Researcher: The target is a flavin reductase like domain-containing protein from Actinomycetes: MPEGVRTQTKGAADAGPPPGPEEFRAVLSRLASGVVAVTGLDSEGRPAGLTVSSFVSVSLDPPLVSFCVARTSRTWPLLRAGGRVCVNILSEGQAADAARFAVRDADRFGGVRWRPSPAGLPVLDGGLAWLECTVREEHGAGDHDIVICHVDRLRGTGEAGPLVRFRGGYGRLEPSFD

The starting binder is an antibody Fv: VH: EVQLVQSGPELKKPGASVKVSCKASGYGATHYVLNWVRQAPGQGLEWMGWIITETGQPTYADDFKGRFVFSLDTSVSTAYLQISSLKAEDTAVYYCERIGPDWNWGQGTLVTVSS VL: DIQVTQSPSSLSASVGDRVTITCITSTDISNFLNWYQQKPGKVPKLLISGASDLEPGVPSRFSGSGSGTDFTLTISSLQPEDVATYYCLQLYDDPYTFGQGTKVEIK

In silico complex, binder last:
Amino acid sequence: MPEGVRTQTKGAADAGPPPGPEEFRAVLSRLASGVVAVTGLDSEGRPAGLTVSSFVSVSLDPPLVSFCVARTSRTWPLLRAGGRVCVNILSEGQAADAARFAVRDADRFGGVRWRPSPAGLPVLDGGLAWLECTVREEHGAGDHDIVICHVDRLRGTGEAGPLVRFRGGYGRLEPSFD
Amino acid sequence: EVQLVQSGPELKKPGASVKVSCKASGYGATHYVLNWVRQAPGQGLEWMGWIITETGQPTYADDFKGRFVFSLDTSVSTAYLQISSLKAEDTAVYYCERIGPDWNWGQGTLVTVSS
Amino acid sequence: DIQVTQSPSSLSASVGDRVTITCITSTDISNFLNWYQQKPGKVPKLLISGASDLEPGVPSRFSGSGSGTDFTLTISSLQPEDVATYYCLQLYDDPYTFGQGTKVEIK
Repeated sequence: MPEGVRTQTKGAADAGPPPGPEEFRAVLSRLASGVVAVTGLDSEGRPAGLTVSSFVSVSLDPPLVSFCVARTSRTWPLLRAGGRVCVNILSEGQAADAARFAVRDADRFGGVRWRPSPAGLPVLDGGLAWLECTVREEHGAGDHDIVICHVDRLRGTGEAGPLVRFRGGYGRLEPSFD
Repeated sequence: EVQLVQSGPELKKPGASVKVSCKASGYGATHYVLNWVRQAPGQGLEWMGWIITETGQPTYADDFKGRFVFSLDTSVSTAYLQISSLKAEDTAVYYCERIGPDWNWGQGTLVTVSS
Repeated sequence: DIQVTQSPSSLSASVGDRVTITCITSTDISNFLNWYQQKPGKVPKLLISGASDLEPGVPSRFSGSGSGTDFTLTISSLQPEDVATYYCLQLYDDPYTFGQGTKVEIK
């Protein structure tokens, strides 16, 4: 008779299963984040944009930033083809812009006010800042790619409060310091 | 590759109007930002403003608000600069310039205003 | 309006000489400055963007430097085909402003 019928295997896969997608999103959404719109021109010069809340600085010298894009994004291939993007740091008044660029369809610039950067990239009106960037590297990481960009130019433009992503929604930062 | 072809030279009297065209052709010719730049004879370059072809919204430098109008006919991929109430000092070459993945210029249109 | 003062207005130099052209702006424009070349009878051509970034196909003897208010275009070894008028452009704020131009000639 084989030993170990009903005997639990000790030490094997002692870590429980990894968190599921629902729990992962619920827990990570408690980390408040800023919201950016990554905008650019496709190969025909048509403006395109996508919303991310994964934007971070990476390096001061050279000046590098990063964000993550889903591998299923239909917009990112259009922006990647141009090799250059604008990162727009969104203000509290731009929840509509953030929602518009969160949709998977690339053609969401109808009714959007913007002006060209020095490189011709869409700079959204009403933002807090924008960064003109060159795409340097893309690294696969599960269901997303980590995009690393060199910052060629940047400018602060607004004094409004930031658009904030928190617990799956858009909000704003209320001043509380006296 | 997008090419910009401008209309031919114009000779006008003071007080008349002129309309310079800038036609975009080639791959990707439908969506771009277009600068207008003026160069008076023997003088330097002067930025006049831009038009965003997707929205049709123009932006003018202060000196060019009023008599200068940027417009589009997207059905033929053509932008226009119209100058009304022409003055002798409007004599210049007028350039259109595409801002985008590849910077390129139209060949220029000489407008001469002379009595 | 941001004023841009370009100097000299003209210069004459020998083939092989180092040529320096400067632009000074009335306010800090960071690196929001382009350099253009306009050969006689031709349309302008972008040489340098972002104060120092050489455009594709531009010979390496051209370089740009500076940030803030003081900017320099350098031709390390002047060639006959470099006879042109050179312009800087600030693109920090509307209205964008060209420098007055620098006419470069061969002695």

Where do they meet?

Modeller: The site spans target residues S43 to P47, W114 to G120, W130, and D152 to R155. Binder residues carry H: for heavy or L: for light, numbered sequentially along each chain rather than by an antibody scheme. Every structure and outcome here is a prediction, with no measurement behind it.

Initially, the heavy chain covers R46, P47, W114 to P116, and G120. The light chain lies against P118, W130 and R153 and forms salt bridges with R115 and R155.

Researcher: Is S to F at position L:49 better, worse or the same for binding?

Modeller: Far worse, by prediction. This framework serine only grazes R153, and with phenylalanine there is no reliable bound arrangement. The ring may need more room than is available. The starting design remains the current lead.

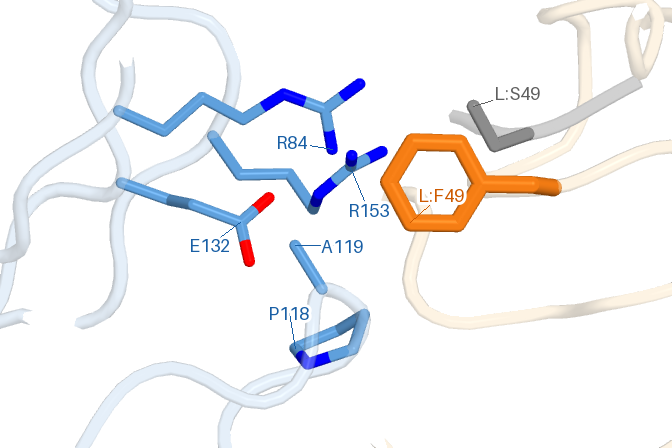
S to F at L:49 near P118, A119 and R153, with the old side chain gray, the new one orange and target residues blue. Each close-up shows one of several predicted models, with close polar atoms joined by dashes; the text goes by what most predictions agree on, which may be fewer bonds.

Researcher: If the binder carried H to Y at position H:31, would binding get stronger?

Modeller: No, it is predicted to weaken sharply, so histidine stays. In CDR-H1, it hydrogen-bonds to R46 and rests against it, while the tyrosine candidate cannot be placed with confidence. In this design, the larger ring may be unable to preserve that fit.

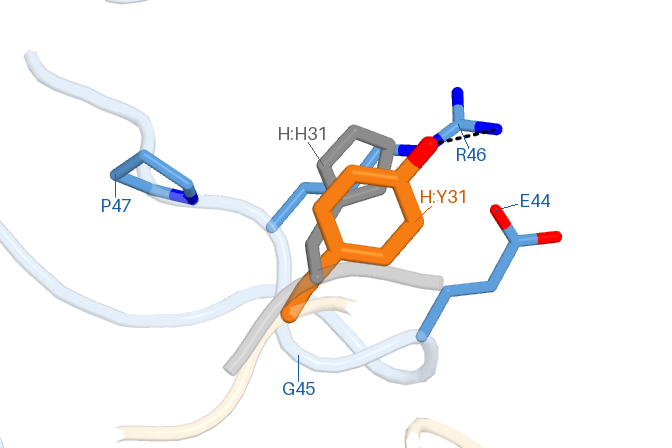
H to Y at H:31, beside target residues E44 to P47.

Researcher: Suppose we introduce D to E at position L:94. What happens to binding?

Modeller: Predicted binding increases, and this becomes the current lead. Both acids form a salt bridge from CDR-L3 to R115, but glutamate's extra methylene may let the charges meet more comfortably. The gain comes despite L:D53 now sitting near the similarly charged D152.

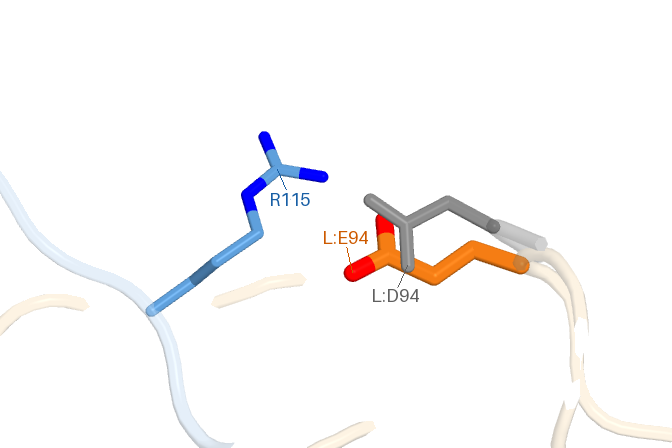
D to E at L:94, with target R115.

Researcher: I to N at position H:99, together with Y to A at position L:92, would impair recognition. True?

Modeller: True, modelled recognition suffers badly, and neither is kept. H:I99 in CDR-H3 touches A119 and G120, while L:Y92 lies against R155 and hydrogen-bonds to it through the backbone. No dependable complex emerges. Both replacements remove nonpolar surface, a plausible cost, but their effects cannot be separated.

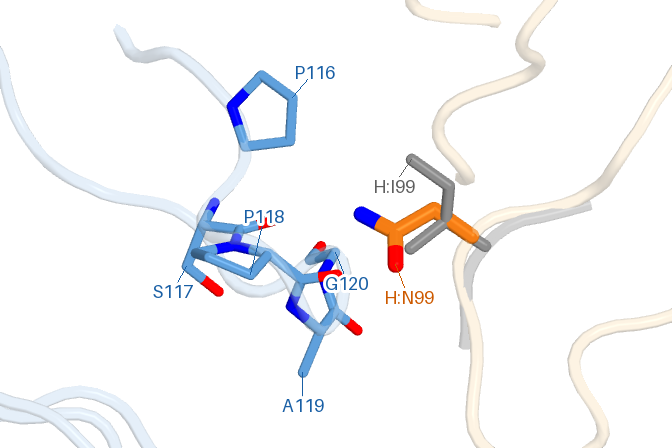
I to N at H:99, overlaid on the earlier pose near target residues P116 to G120.

Researcher: How does L to D at position L:91 compare with the current lead?

Modeller: It is predicted to be far worse and is dropped. Leucine sits against P118, whereas aspartate leaves the binding mode uncertain. A proline ring offers nothing to compensate a carboxylate removed from water, so charge is a likely problem.

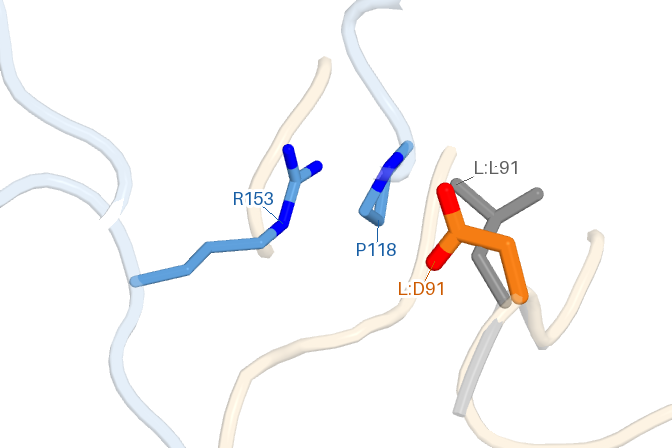
L to D at L:91, overlaid on the earlier pose beside target P118 and R153.

Researcher: Would I to V at position H:99 plus F to L at position L:32 strengthen binding?

Modeller: No, computed binding weakens greatly, so both are discarded. The isoleucine meets A119 and G120, and the CDR-L1 phenylalanine spans P118, W130 and R153. The candidate has no trustworthy placement. Both replacements stay hydrophobic, suggesting that size or shape matters at one or both positions.

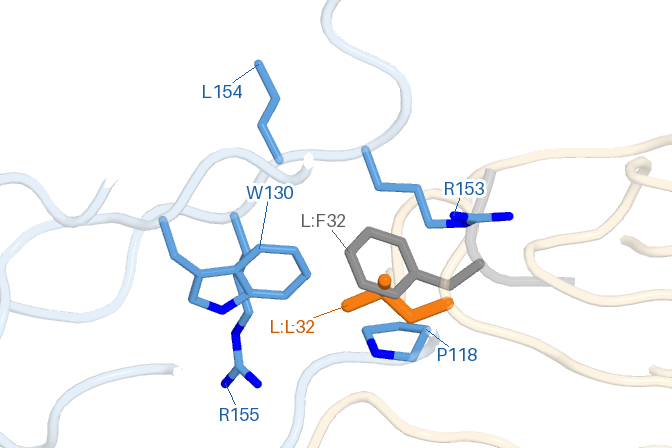
F to L at L:32, among target P118, W130 and R153.

Researcher: What happens with N to L at position L:34 and Y to D at position L:96?

Modeller: Expected binding falls steeply, and the current lead stands. L:N34 hydrogen-bonds to R153 and L:Y96 just brushes P116; their replacements yield no convincing complex. Leucine cannot make that side-chain bond, and aspartate brings charge near a proline. Either could contribute.

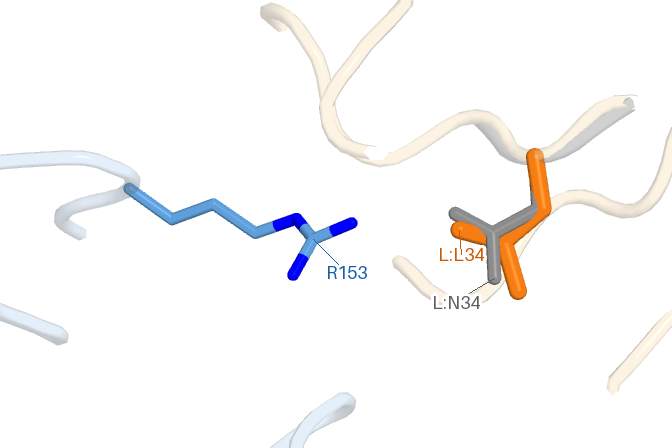
N to L at L:34, overlaid on the earlier pose with target R153.

Researcher: E to Y at position H:54 would impair recognition. True?

Modeller: Not true; predicted recognition improves, and tyrosine joins L:E94 in the current lead. Glutamate at this CDR-H2 position touches P47, while tyrosine covers both R46 and P47, plausibly because a broad ring suits arginine and proline surfaces.

Contacts also shift elsewhere. H:A29 now meets E44, and H:T30 hydrogen-bonds to it, including backbone to backbone. H:H31 stops packing against R46, H:I99 leaves G120, and L:N34 loses its bond to R153. The benefit may therefore involve more than the ring itself.

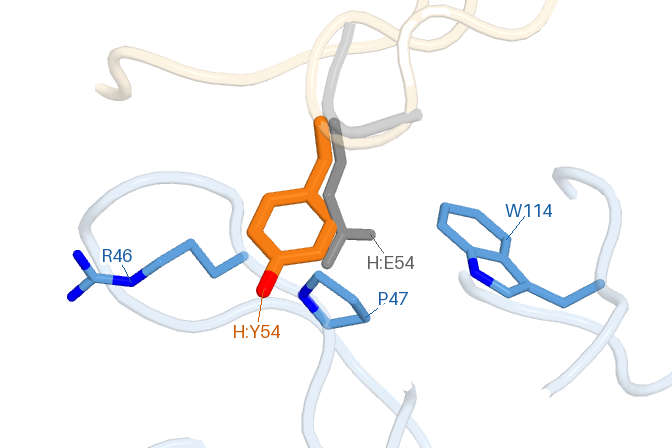
E to Y at H:54, with target R46, P47 and W114.

Researcher: Is V to T at position H:33 with S to F at position L:49 better, worse or the same?

Modeller: Far worse in the prediction, so the pair is set aside. Valine contacts P116 and serine skims R153, but the new candidate's contacts are unresolved. Phenylalanine is the likelier cause, since it is damaging alone in the starting design.

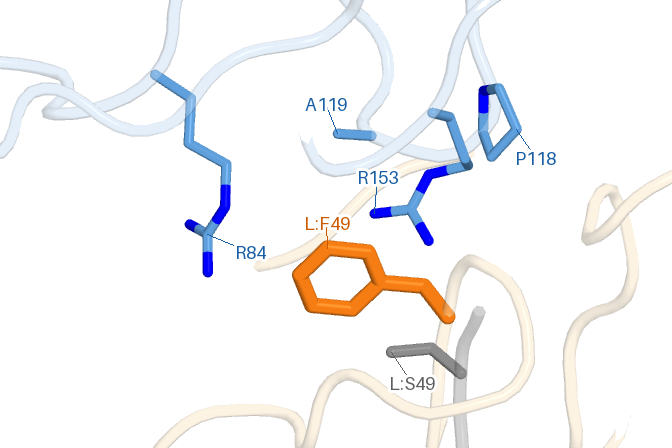
S to F at L:49, near target R84, P118, A119 and R153.

Researcher: If the binder carried H to Y at position H:31 and S to F at position L:49, would it bind more strongly?

Modeller: No, it is expected to bind much more weakly, and neither carries forward. H:H31 now touches G45 and shares a backbone hydrogen bond with E44. The pair gives no credible docking geometry. With L:F49 present again, this says little about tyrosine in its altered surroundings.

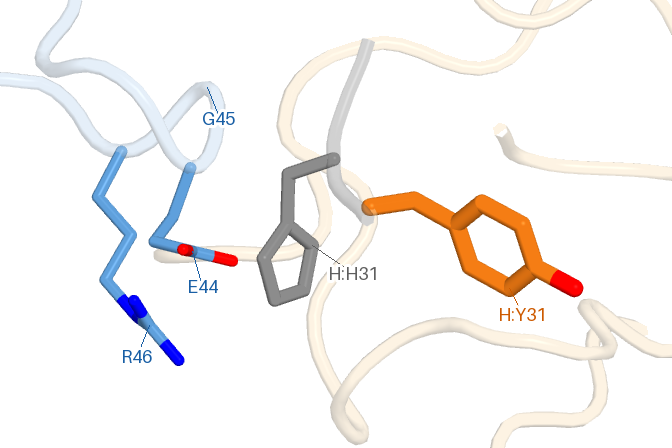
H to Y at H:31, beside target E44, G45 and R46.

Researcher: Suppose we introduce D to T at position L:93 and Y to S at position L:96. What follows?

Modeller: Predicted binding drops heavily, leaving the current lead unchanged. L:D93 forms a salt bridge with R155, and L:Y96 has only glancing contact with P116. The candidate cannot be positioned reliably. Losing the charge pair is a reasonable explanation, though the tyrosine might also support the surrounding loops.

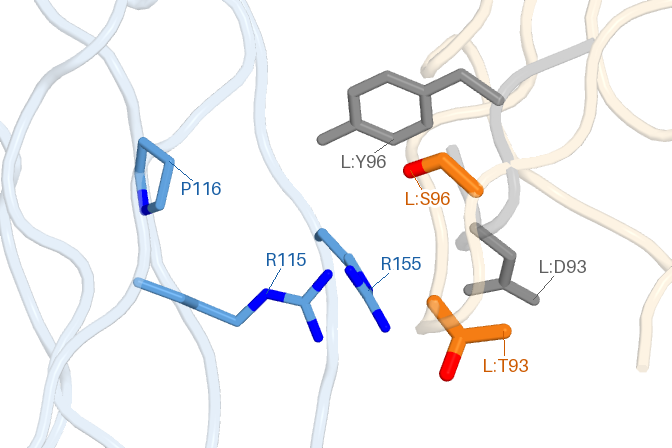
D to T at L:93 and Y to S at L:96, with target R115, P116 and R155.

Researcher: V to T at position H:33 with L to Q at position L:91 would impair recognition. True?

Modeller: Not true; computed recognition improves, and both enter the current lead. Threonine rests on P116 as valine does, and glutamine takes over leucine's contact with P118. Both add polarity without charge at roughly similar size, which may be why they fit. The unchanged contacts do not explain the gain, and neither replacement can take sole credit.

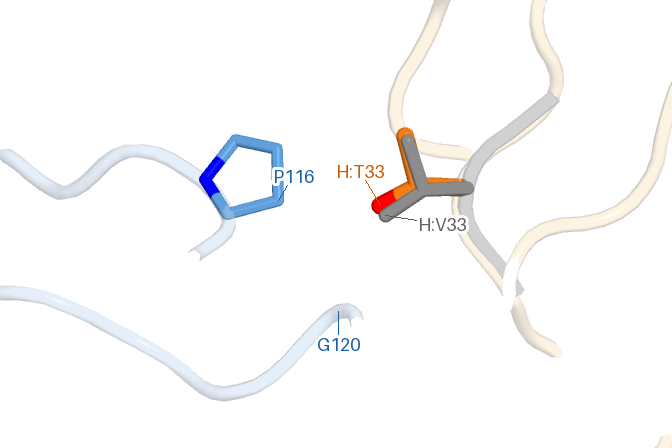
V to T at H:33, near target P116 and G120.

Researcher: On this current lead, is H to Y at position H:31 better, worse or the same?

Modeller: About the same, by prediction, so histidine is retained. Both residues touch G45 and make the backbone bond to E44, which needs no particular side chain. Tyrosine adds contact with R46 without evident benefit. The contrast with the starting design suggests that the intervening replacements make this position more tolerant.

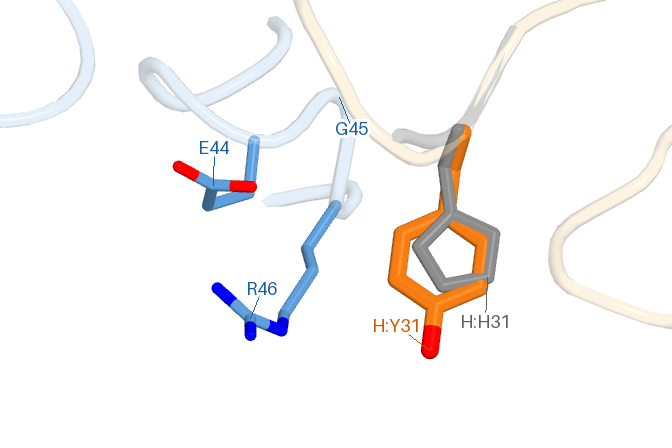
H to Y at H:31, with target E44, G45 and R46.

Researcher: Would Y to D at position L:92 make binding stronger?

Modeller: No, modelled binding becomes far weaker, and tyrosine stays. Aspartate gains a salt bridge with R155, but the packing and backbone hydrogen bond to that arginine disappear. Since L:D93 already pairs with R155, another acid probably adds too little to repay those losses.

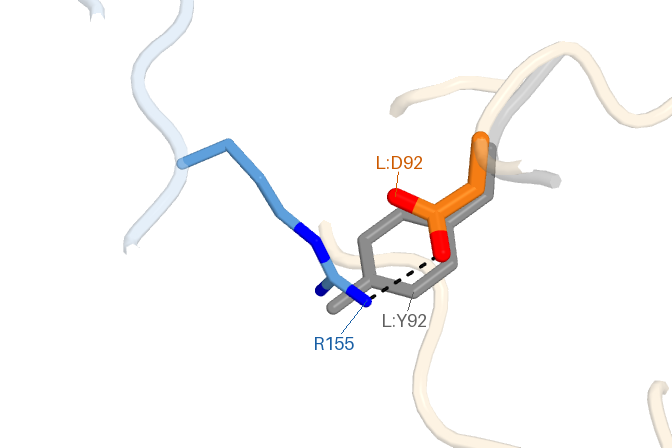
Y to D at L:92, with target R155.

Researcher: What happens with F to L at position L:32 and E to P at position L:94?

Modeller: Predicted binding decreases severely, and neither is adopted. Phenylalanine contacts P118, W130 and R153, and glutamate pairs with R115; without them, no well-defined complex appears. Leucine lacks the aromatic face, while proline removes the charge and constrains the backbone. The blame could lie with either or both.

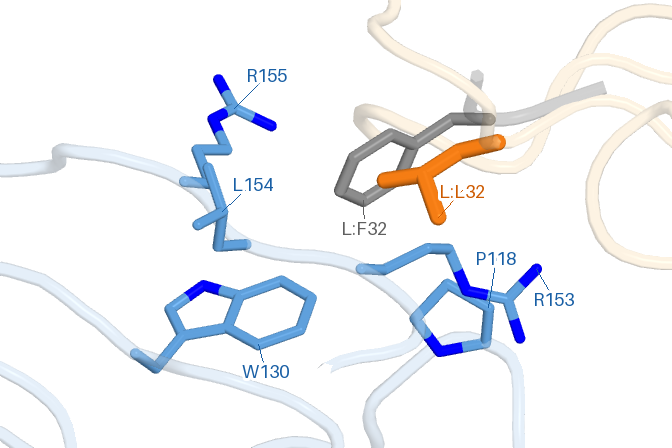
F to L at L:32, overlaid on the earlier pose near target P118, W130 and R153.

Researcher: Which design is best overall?

Modeller: The one combining H:T33, H:Y54, L:Q91 and L:E94: VH: EVQLVQSGPELKKPGASVKVSCKASGYGATHYTLNWVRQAPGQGLEWMGWIITYTGQPTYADDFKGRFVFSLDTSVSTAYLQISSLKAEDTAVYYCERIGPDWNWGQGTLVTVSS VL: DIQVTQSPSSLSASVGDRVTITCITSTDISNFLNWYQQKPGKVPKLLISGASDLEPGVPSRFSGSGSGTDFTLTISSLQPEDVATYYCLQQYDEPYTFGQGTKVEIK

It is predicted to bind far better than the starting design, with a confidently modelled interface.

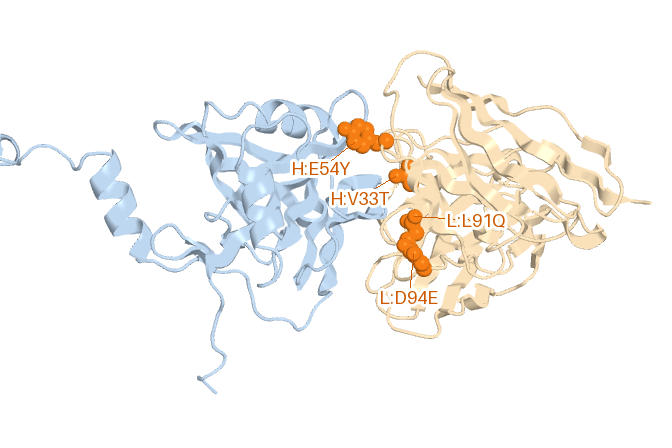
The whole final complex, with the target pale blue, the binder pale orange and side chains that differ from the start as orange spheres.

Researcher: What does this target want from a binder?

Modeller: The predictions favor acids at L:93 and L:94 facing R155 and R115, with glutamate preferred at L:94. They favor tyrosine at L:92 against R155 and at H:54 over R46 and P47. The best design also keeps L:F32 across P118, W130 and R153, and H:I99 against A119, although neither is tested alone.

Around W114, P116 and P118, the favored side chains are uncharged: hydrophobic H:W50 and H:I52, alongside polar H:T33 and L:Q91, which are supported as a pair. Hydrogen bonds run from H:T30 and the H:31 backbone to E44, and from L:N31 to the D152 backbone.

The predictions argue against phenylalanine at L:49 and aspartate at L:91 or L:92. Even at this arginine-rich site, they disfavor trading a well-packed ring for another negative charge.